# Tuning an antibody Fv against a DUF1902 domain protein

Target, a DUF1902 domain-containing protein from Pseudomonadota: MPTGKMIHVKAIWDDEANVWVAESDDIPGLITEASGWERLMEKLRVLIPELLEANGMLEEGTESEIPFHLLGERRETIHYRAA

Starting Fv: VH: EVQLVQSGAEVKKPGSSVKVSCKASGYTYIGYETHWVRQAPGQGLEWIGEILSHKSGIKYNQKFKDRATLTVDKSTSTAYMELSSLRSEDTAVYYCARHDLINPGSRFEVWGQGTLVTVSS VL: DIQMTQSPSSVSASVGDRVTITCKASQSVYKHLAWYQQKPGKSPKLLIYKANNLQSGVPSRFSDSGSGTDFTLTISSLQPEDFATYFCQQLLDYPLTFGGGTKVEIK

The two are predicted to dock like this:
Amino acid sequence: MPTGKMIHVKAIWDDEANVWVAESDDIPGLITEASGWERLMEKLRVLIPELLEANGMLEEGTESEIPFHLLGERRETIHYRAA
Amino acid sequence: EVQLVQSGAEVKKPGSSVKVSCKASGYTYIGYETHWVRQAPGQGLEWIGEILSHKSGIKYNQKFKDRATLTVDKSTSTAYMELSSLRSEDTAVYYCARHDLINPGSRFEVWGQGTLVTVSS
Amino acid sequence: DIQMTQSPSSVSASVGDRVTITCKASQSVYKHLAWYQQKPGKSPKLLIYKANNLQSGVPSRFSDSGSGTDFTLTISSLQPEDFATYFCQQLLDYPLTFGGGTKVEIK
Repeated sequence: MPTGKMIHVKAIWDDEANVWVAESDDIPGLITEASGWERLMEKLRVLIPELLEANGMLEEGTESEIPFHLLGERRETIHYRAA
Repeated sequence: EVQLVQSGAEVKKPGSSVKVSCKASGYTYIGYETHWVRQAPGQGLEWIGEILSHKSGIKYNQKFKDRATLTVDKSTSTAYMELSSLRSEDTAVYYCARHDLINPGSRFEVWGQGTLVTVSS
Repeated sequence: DIQMTQSPSSVSASVGDRVTITCKASQSVYKHLAWYQQKPGKSPKLLIYKANNLQSGVPSRFSDSGSGTDFTLTISSLQPEDFATYFCQQLLDYPLTFGGGTKVEIK
């Protein structure tokens, strides 16, 4: 992981599949999905460091803090009948 | 190609516990889910729970929540399922199965060979 | 819990037959459905995932259709190696649940 660079992850809600789909231009090969936000975060906590390491973006043998920014986008429709 | 190799068959007394191991061999590159499923003789498949490739992501089928414990040892690529307070109806083949987290769309791509657990007096 | 109901529970068929297996979910699972094949004494093998995605190495005679609650696995021309039990599984919500299975037997 390059020092001082924030990793950006974007999650878009897929209405047809009823899941969050997460990707990042900063992490080659990152794509994952989950039906809930908390589960998506759990998956990202596993995937991000492993993909960074696999892409040669982490220093061997050192502990690192890996800051990342997750931005979610979800469009919804409310069906409502006024009394 | 990843293979899941499970520990051998076990014969247990009612009230005891069993711990089944599931070792991943071959190339394991990215984070994964390990799932546990059982199959009683002549019956269908029943999901016990899942655990992420590190210790923080665990989900249990509520039916087993008080008796099942899922753990992983990432250094040996081995997952474990322990079932306590065994009863005769726990006699089944216990499978581990794996989903790679990098693959969108949940599914169990790879299954262990199964571990027969027989509970009898 | 989401119940998965498979039908038929068994079918007798000949090599070359078209076989259709139905799986119904008690509520929408969208496309989060997988199909597995299990031969006696063996572990299940993944055939299809996320409804209509064929797993690598699985023959094209296997296909799935459906979304929501109703799903169908089709074997377009049954081969000798296809005599097995087939299970559907929903993977939308916990607990993950399987159908009761469909045994495909030689006629």

The site has a helical side, where target Val46, Leu47 and Leu51 form a hydrophobic patch beside the charged Arg39, Glu42, Lys43 and Glu50. Next to it are strand residues Val21, Ile31, Thr32 and Glu33, and a turn around Ala17 and Asn18. The heavy chain meets the helix and strand, while the light chain reaches the turn.

Numbering is sequential along each chain, without an antibody scheme. All structures and effects here come from computational prediction, and none is measured. The starting Fv serves as the current lead until a candidate scores above it.

## The helical patch and the Asn18 turn

Heavy G57Q+I102D scores far below the current lead. Heavy Ile102, in CDR-H3, lies against target Leu30, Leu47 and Leu51, whereas heavy Gly57 in CDR-H2 has no consistent partner. The candidate cannot be placed reliably on the target. Burying a carboxylate among leucines is a likely cost, although the two changes are not tested separately.

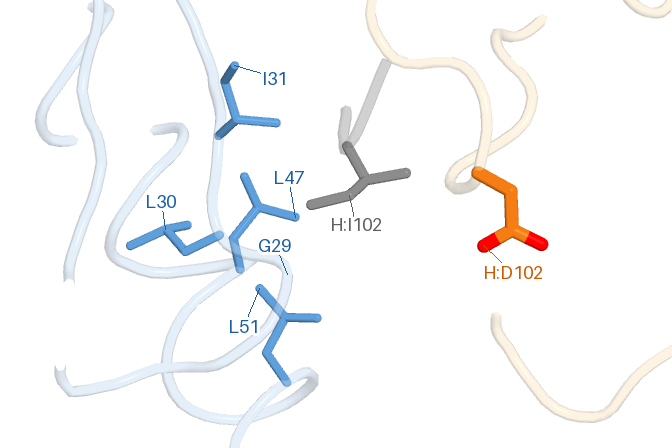
Heavy I102D is laid onto the earlier pose, with the old side chain gray, the new one orange, and target residues including Leu30, Leu47 and Leu51 blue. The close-ups each come from a single predicted structure, whose polar contacts are dashed; the text goes by what most predictions agree on, which may be fewer bonds.

With light Y30N, predicted affinity falls. Light Tyr30 in CDR-L1 rests its ring on target Asn18, and with asparagine the binding mode becomes uncertain. A small amide probably cannot replace that broad packing surface.

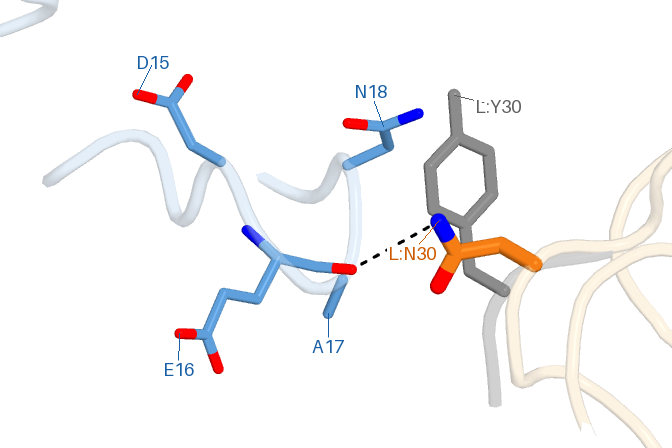
Light Y30N is shown beside target Asp15 through Asn18.

Heavy L52F is computed to be strongly unfavorable. Heavy Leu52 in CDR-H2 fits against target Arg39, Glu42 and Val46, and the phenylalanine version has no dependable pose. Both residues are hydrophobic, so the ring's size or shape is the likelier problem.

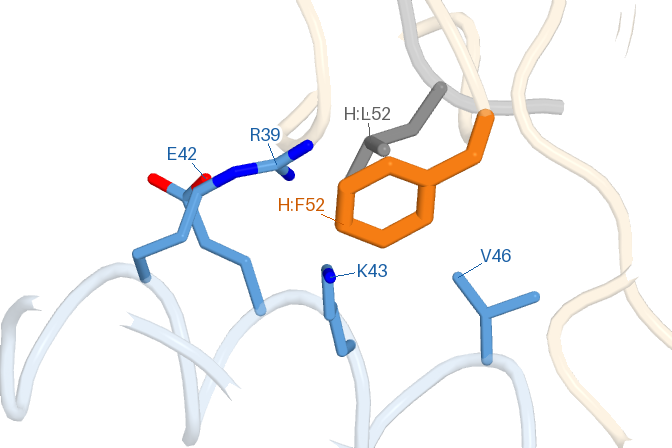
Heavy L52F is shown with target Arg39, Glu42, Lys43 and Val46.

Light Y30F scores about level with the current lead, so tyrosine stays. Phenylalanine covers target Asn18 as tyrosine does. Together with the asparagine result, this suggests that the ring matters and the hydroxyl adds little.

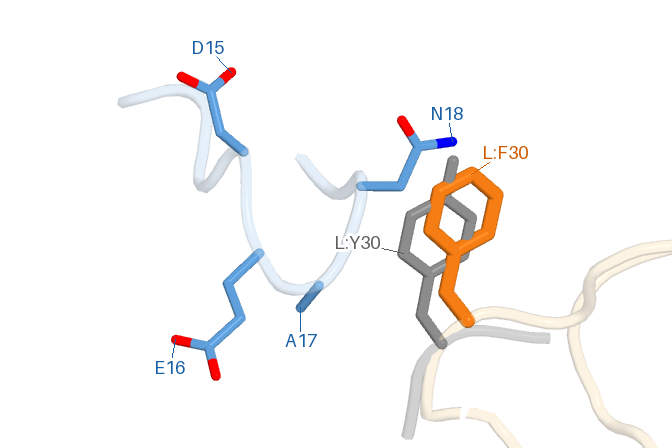
Light Y30F appears next to target Asp15 through Asn18.

## The strand surface

For heavy P104L, predicted affinity rises sharply, and this candidate becomes the current lead. Proline at this CDR-H3 position packs only against target Ile31, while leucine also reaches Val21, Thr32 and Glu33. The wider coverage apparently outweighs two lost polar links: the heavy Gly31 backbone hydrogen bond to target Glu50, and the light Lys50 salt bridge to target Glu33.

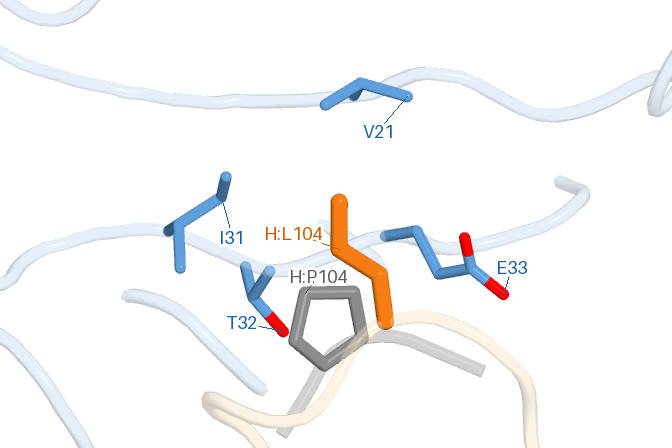
Heavy P104L is shown with target Val21, Ile31, Thr32 and Glu33.

Heavy Y29H+G105K scores far below the current lead. At heavy position 29 in CDR-H1, either ring only grazes target Glu50. Heavy Gly105, however, hydrogen-bonds through its backbone to target Glu33, and lysine there finds no stable contact. Heavy Leu104 also leaves target Val21, and heavy Glu33 loses its salt bridge to target Lys43, which now has the like-charged heavy Arg107 nearby. A disturbed CDR-H3 is plausible, though neither change is isolated.

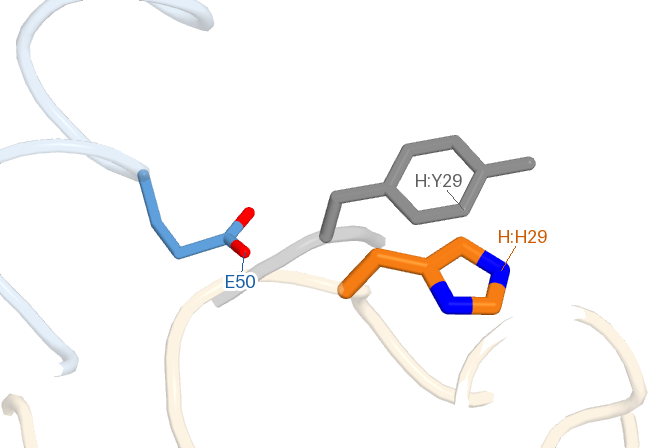
Heavy Y29H is shown near target Glu50.

## CDR-H2 and CDR-H3 across helix and strand

Heavy S53K is computed to be unfavorable. The CDR-H2 serine just brushes target Val46, while lysine packs against target Glu50 and forms a salt bridge with it. Meanwhile, heavy framework Lys74 loses its own bridge to that glutamate, and heavy Leu52 comes off target Arg39. The new ion pair seems merely to replace an old one, at some cost in packing.

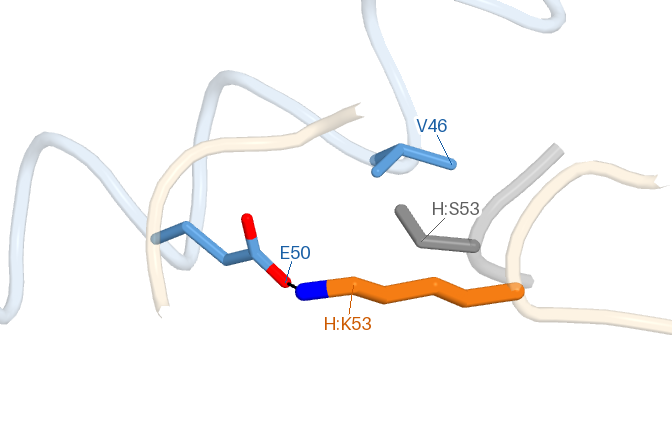
Heavy S53K appears with target Val46 and Glu50.

Predicted affinity falls steeply with heavy S56R+I58T, both in CDR-H2. Heavy Ser56 has a marginal contact with target Glu42 that arginine lacks, and neither residue at heavy position 58 engages the target steadily. The contacts do not explain so large a drop.

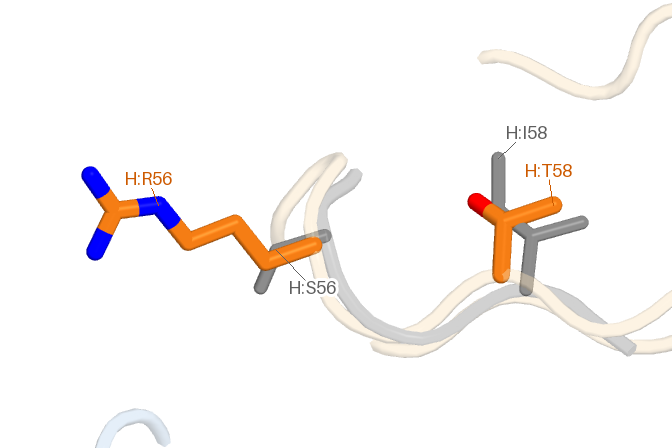
Heavy S56R+I58T is shown with no target residue close enough to draw.

Heavy S53T+L104N is computed to be very unfavorable. Threonine, like serine, only skims the helix. Asparagine gives up the leucine's broad packing for glancing contacts with target Ile31 and Glu33, and heavy Ile102 loses target Leu47. New CDR-H1 packing and a restored light Lys50 bridge do not compensate. This fits a need for hydrophobic bulk at heavy position 104, though threonine may contribute to the loss.

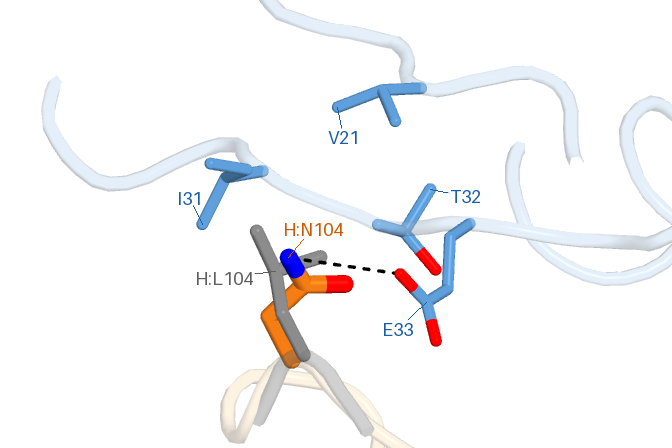
Heavy L104N is shown against target Val21, Ile31, Thr32 and Glu33.

The candidate with heavy G57W+I102F scores far below the current lead. Tryptophan packs against target Glu38, Arg39 and Glu42, where glycine hardly makes contact. Phenylalanine reaches target Leu47 and Leu51, where isoleucine in this lead reaches only Leu47. Yet heavy Leu52 loses target Arg39 and heavy Leu104 loses target Val21, so the added bulk may shift the loops away from a better fit.

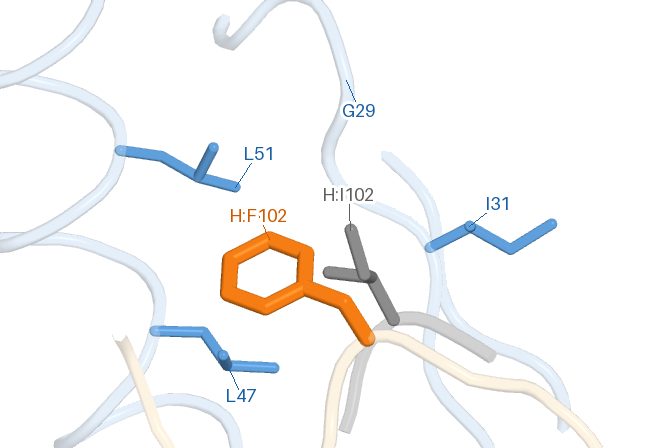
Heavy I102F appears among target Gly29, Ile31, Leu47 and Leu51.

With heavy G57Y alone, predicted affinity falls. Tyrosine turns glycine's faint contacts with target Arg39 and Glu42 into real packing, and light Lys50 regains its bridge to target Glu33. Heavy Leu104 again parts from target Val21, which suggests that a ring here costs packing on the strand side.

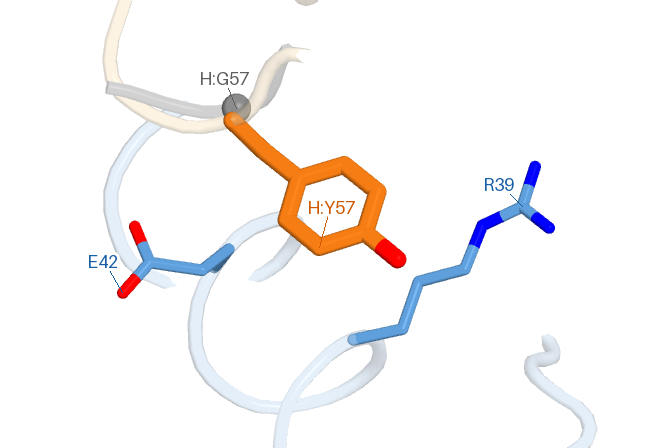
Heavy G57Y is shown with target Arg39 and Glu42.

## Heavy Leu101 and the light-chain edge

Heavy L101W + light L92Q is computed to be strongly unfavorable. Heavy Leu101 in CDR-H3 spans both sides of the site, with its backbone hydrogen-bonded to target Thr32 and its side chain against target Lys43, Val46 and Leu47. Light Leu92 in CDR-L3 only grazes target Ser35. No trustworthy pose emerges, so crowding by tryptophan is a guess from its central location.

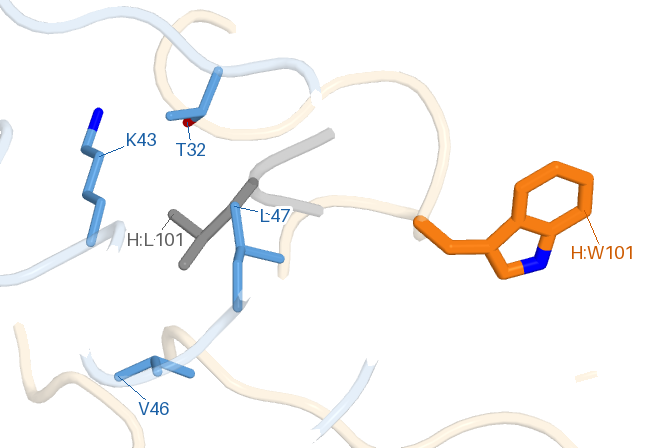
Heavy L101W is laid onto the earlier pose beside target Thr32, Lys43, Val46 and Leu47.

Light H32S scores far below the current lead. Light His32 in CDR-L1 hydrogen-bonds to the backbone of target Ala17, and with serine the complex is not modelled with confidence. Serine can form hydrogen bonds too, but is probably too short for this one.

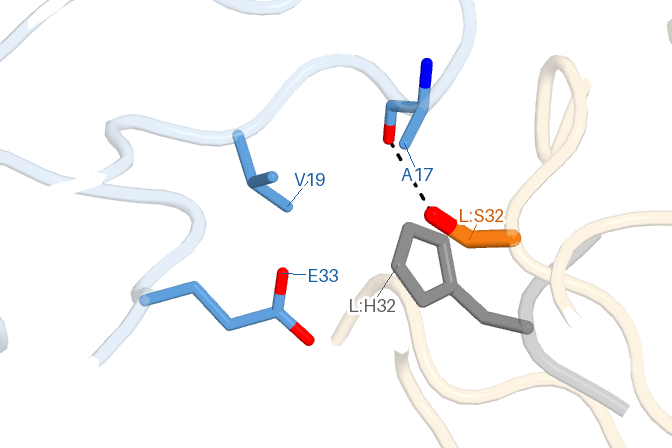
Light H32S is shown with target Ala17, Val19 and Glu33.

## The heavy loops around target Ile31, Val46 and Glu50

Heavy Y29P+N103G is computed to be favorable, and both changes enter the current lead. Proline gives up the tyrosine's slight contact with target Glu50. Heavy Asn103 has no steady partner, but glycine there makes a backbone-to-backbone hydrogen bond with target Ile31, perhaps because it allows a wider range of backbone angles. Heavy Ile30 and Ile102 gain packing on target Leu51, and the heavy Gly57 backbone bonds to target Arg39, while heavy Leu104 loses target Thr32. Neither change can take the credit alone.

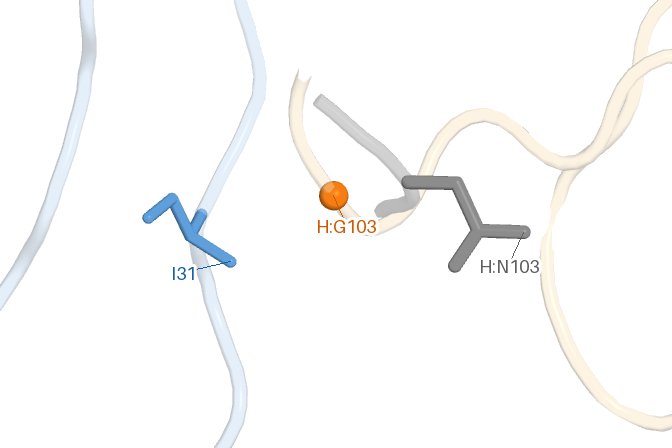
Heavy N103G appears beside target Ile31.

With heavy S53K+H54N, predicted affinity rises, and the pair is carried forward. Lysine replaces serine's weak contacts with a salt bridge to target Glu50. Heavy His54 packs against target Val46 and Glu50 and hydrogen-bonds to the latter, whereas asparagine touches only Val46. This time heavy Lys74 keeps its bridge. Since S53K alone is unfavorable on an earlier lead, removing histidine may make room for lysine, although the intervening changes could also matter.

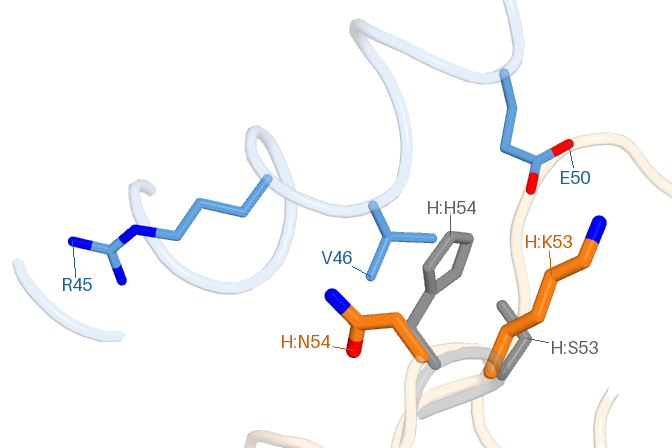
Heavy S53K+H54N is shown with target Arg45, Val46 and Glu50.

Heavy L101W on its own scores far below the current lead. Tryptophan keeps leucine's backbone bond to target Thr32 and its packing against Lys43, Val46 and Leu47. The losses are in CDR-H2: heavy Leu52 leaves target Val46, heavy Gly57 loses its bond to target Arg39, and heavy Lys59 loses a salt bridge to target Glu42. The larger ring seems to fit only by displacing the neighboring loop.

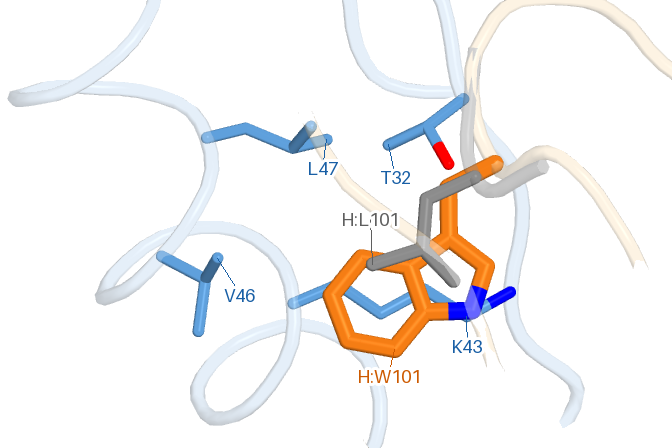
Heavy L101W is shown among target Thr32, Lys43, Val46 and Leu47.

## The whole interface

The best design overall carries heavy Y29P+S53K+H54N+N103G+P104L. It scores far above the starting Fv, and its interface is predicted with confidence.

Final Fv: VH: EVQLVQSGAEVKKPGSSVKVSCKASGYTPIGYETHWVRQAPGQGLEWIGEILKNKSGIKYNQKFKDRATLTVDKSTSTAYMELSSLRSEDTAVYYCARHDLIGLGSRFEVWGQGTLVTVSS VL: DIQMTQSPSSVSASVGDRVTITCKASQSVYKHLAWYQQKPGKSPKLLIYKANNLQSGVPSRFSDSGSGTDFTLTISSLQPEDFATYFCQQLLDYPLTFGGGTKVEIK

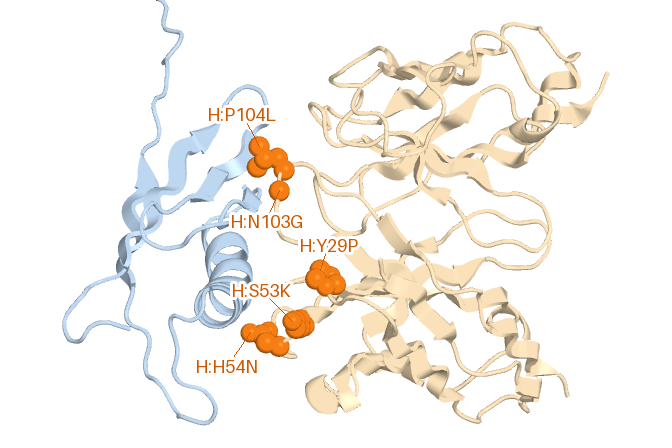
The final complex shows the target in pale blue and the binder in pale orange, with side chains that differ from the start as orange spheres.

The predictions favor an aliphatic core: heavy Leu52, Leu101 and Ile102 against the target helix, and heavy Leu104 over target Val21 and Ile31. The backbones of heavy Leu101, Gly103 and Gly105 add hydrogen bonds to target Thr32, Ile31 and Glu33, respectively. On the light chain, they favor an aromatic ring at position 30 and histidine at 32.

Complementary charges surround that core in the favored model. Heavy Glu33 pairs with target Arg39 and Lys43, heavy Glu50 with target Arg39, and heavy Lys59 with target Glu42. Heavy Lys53 and Lys74 share target Glu50, with Lys53 favored only in the candidate that also has heavy Asn54.

The predictions argue against aromatic bulk at heavy 52, 57 and 101. On the weaker evidence of paired changes, they also disfavor aspartate or phenylalanine at heavy 102, asparagine at 104, lysine at 105, and heavy S56R+I58T. Whenever a change adds a contact, check what the neighboring loops give up for it.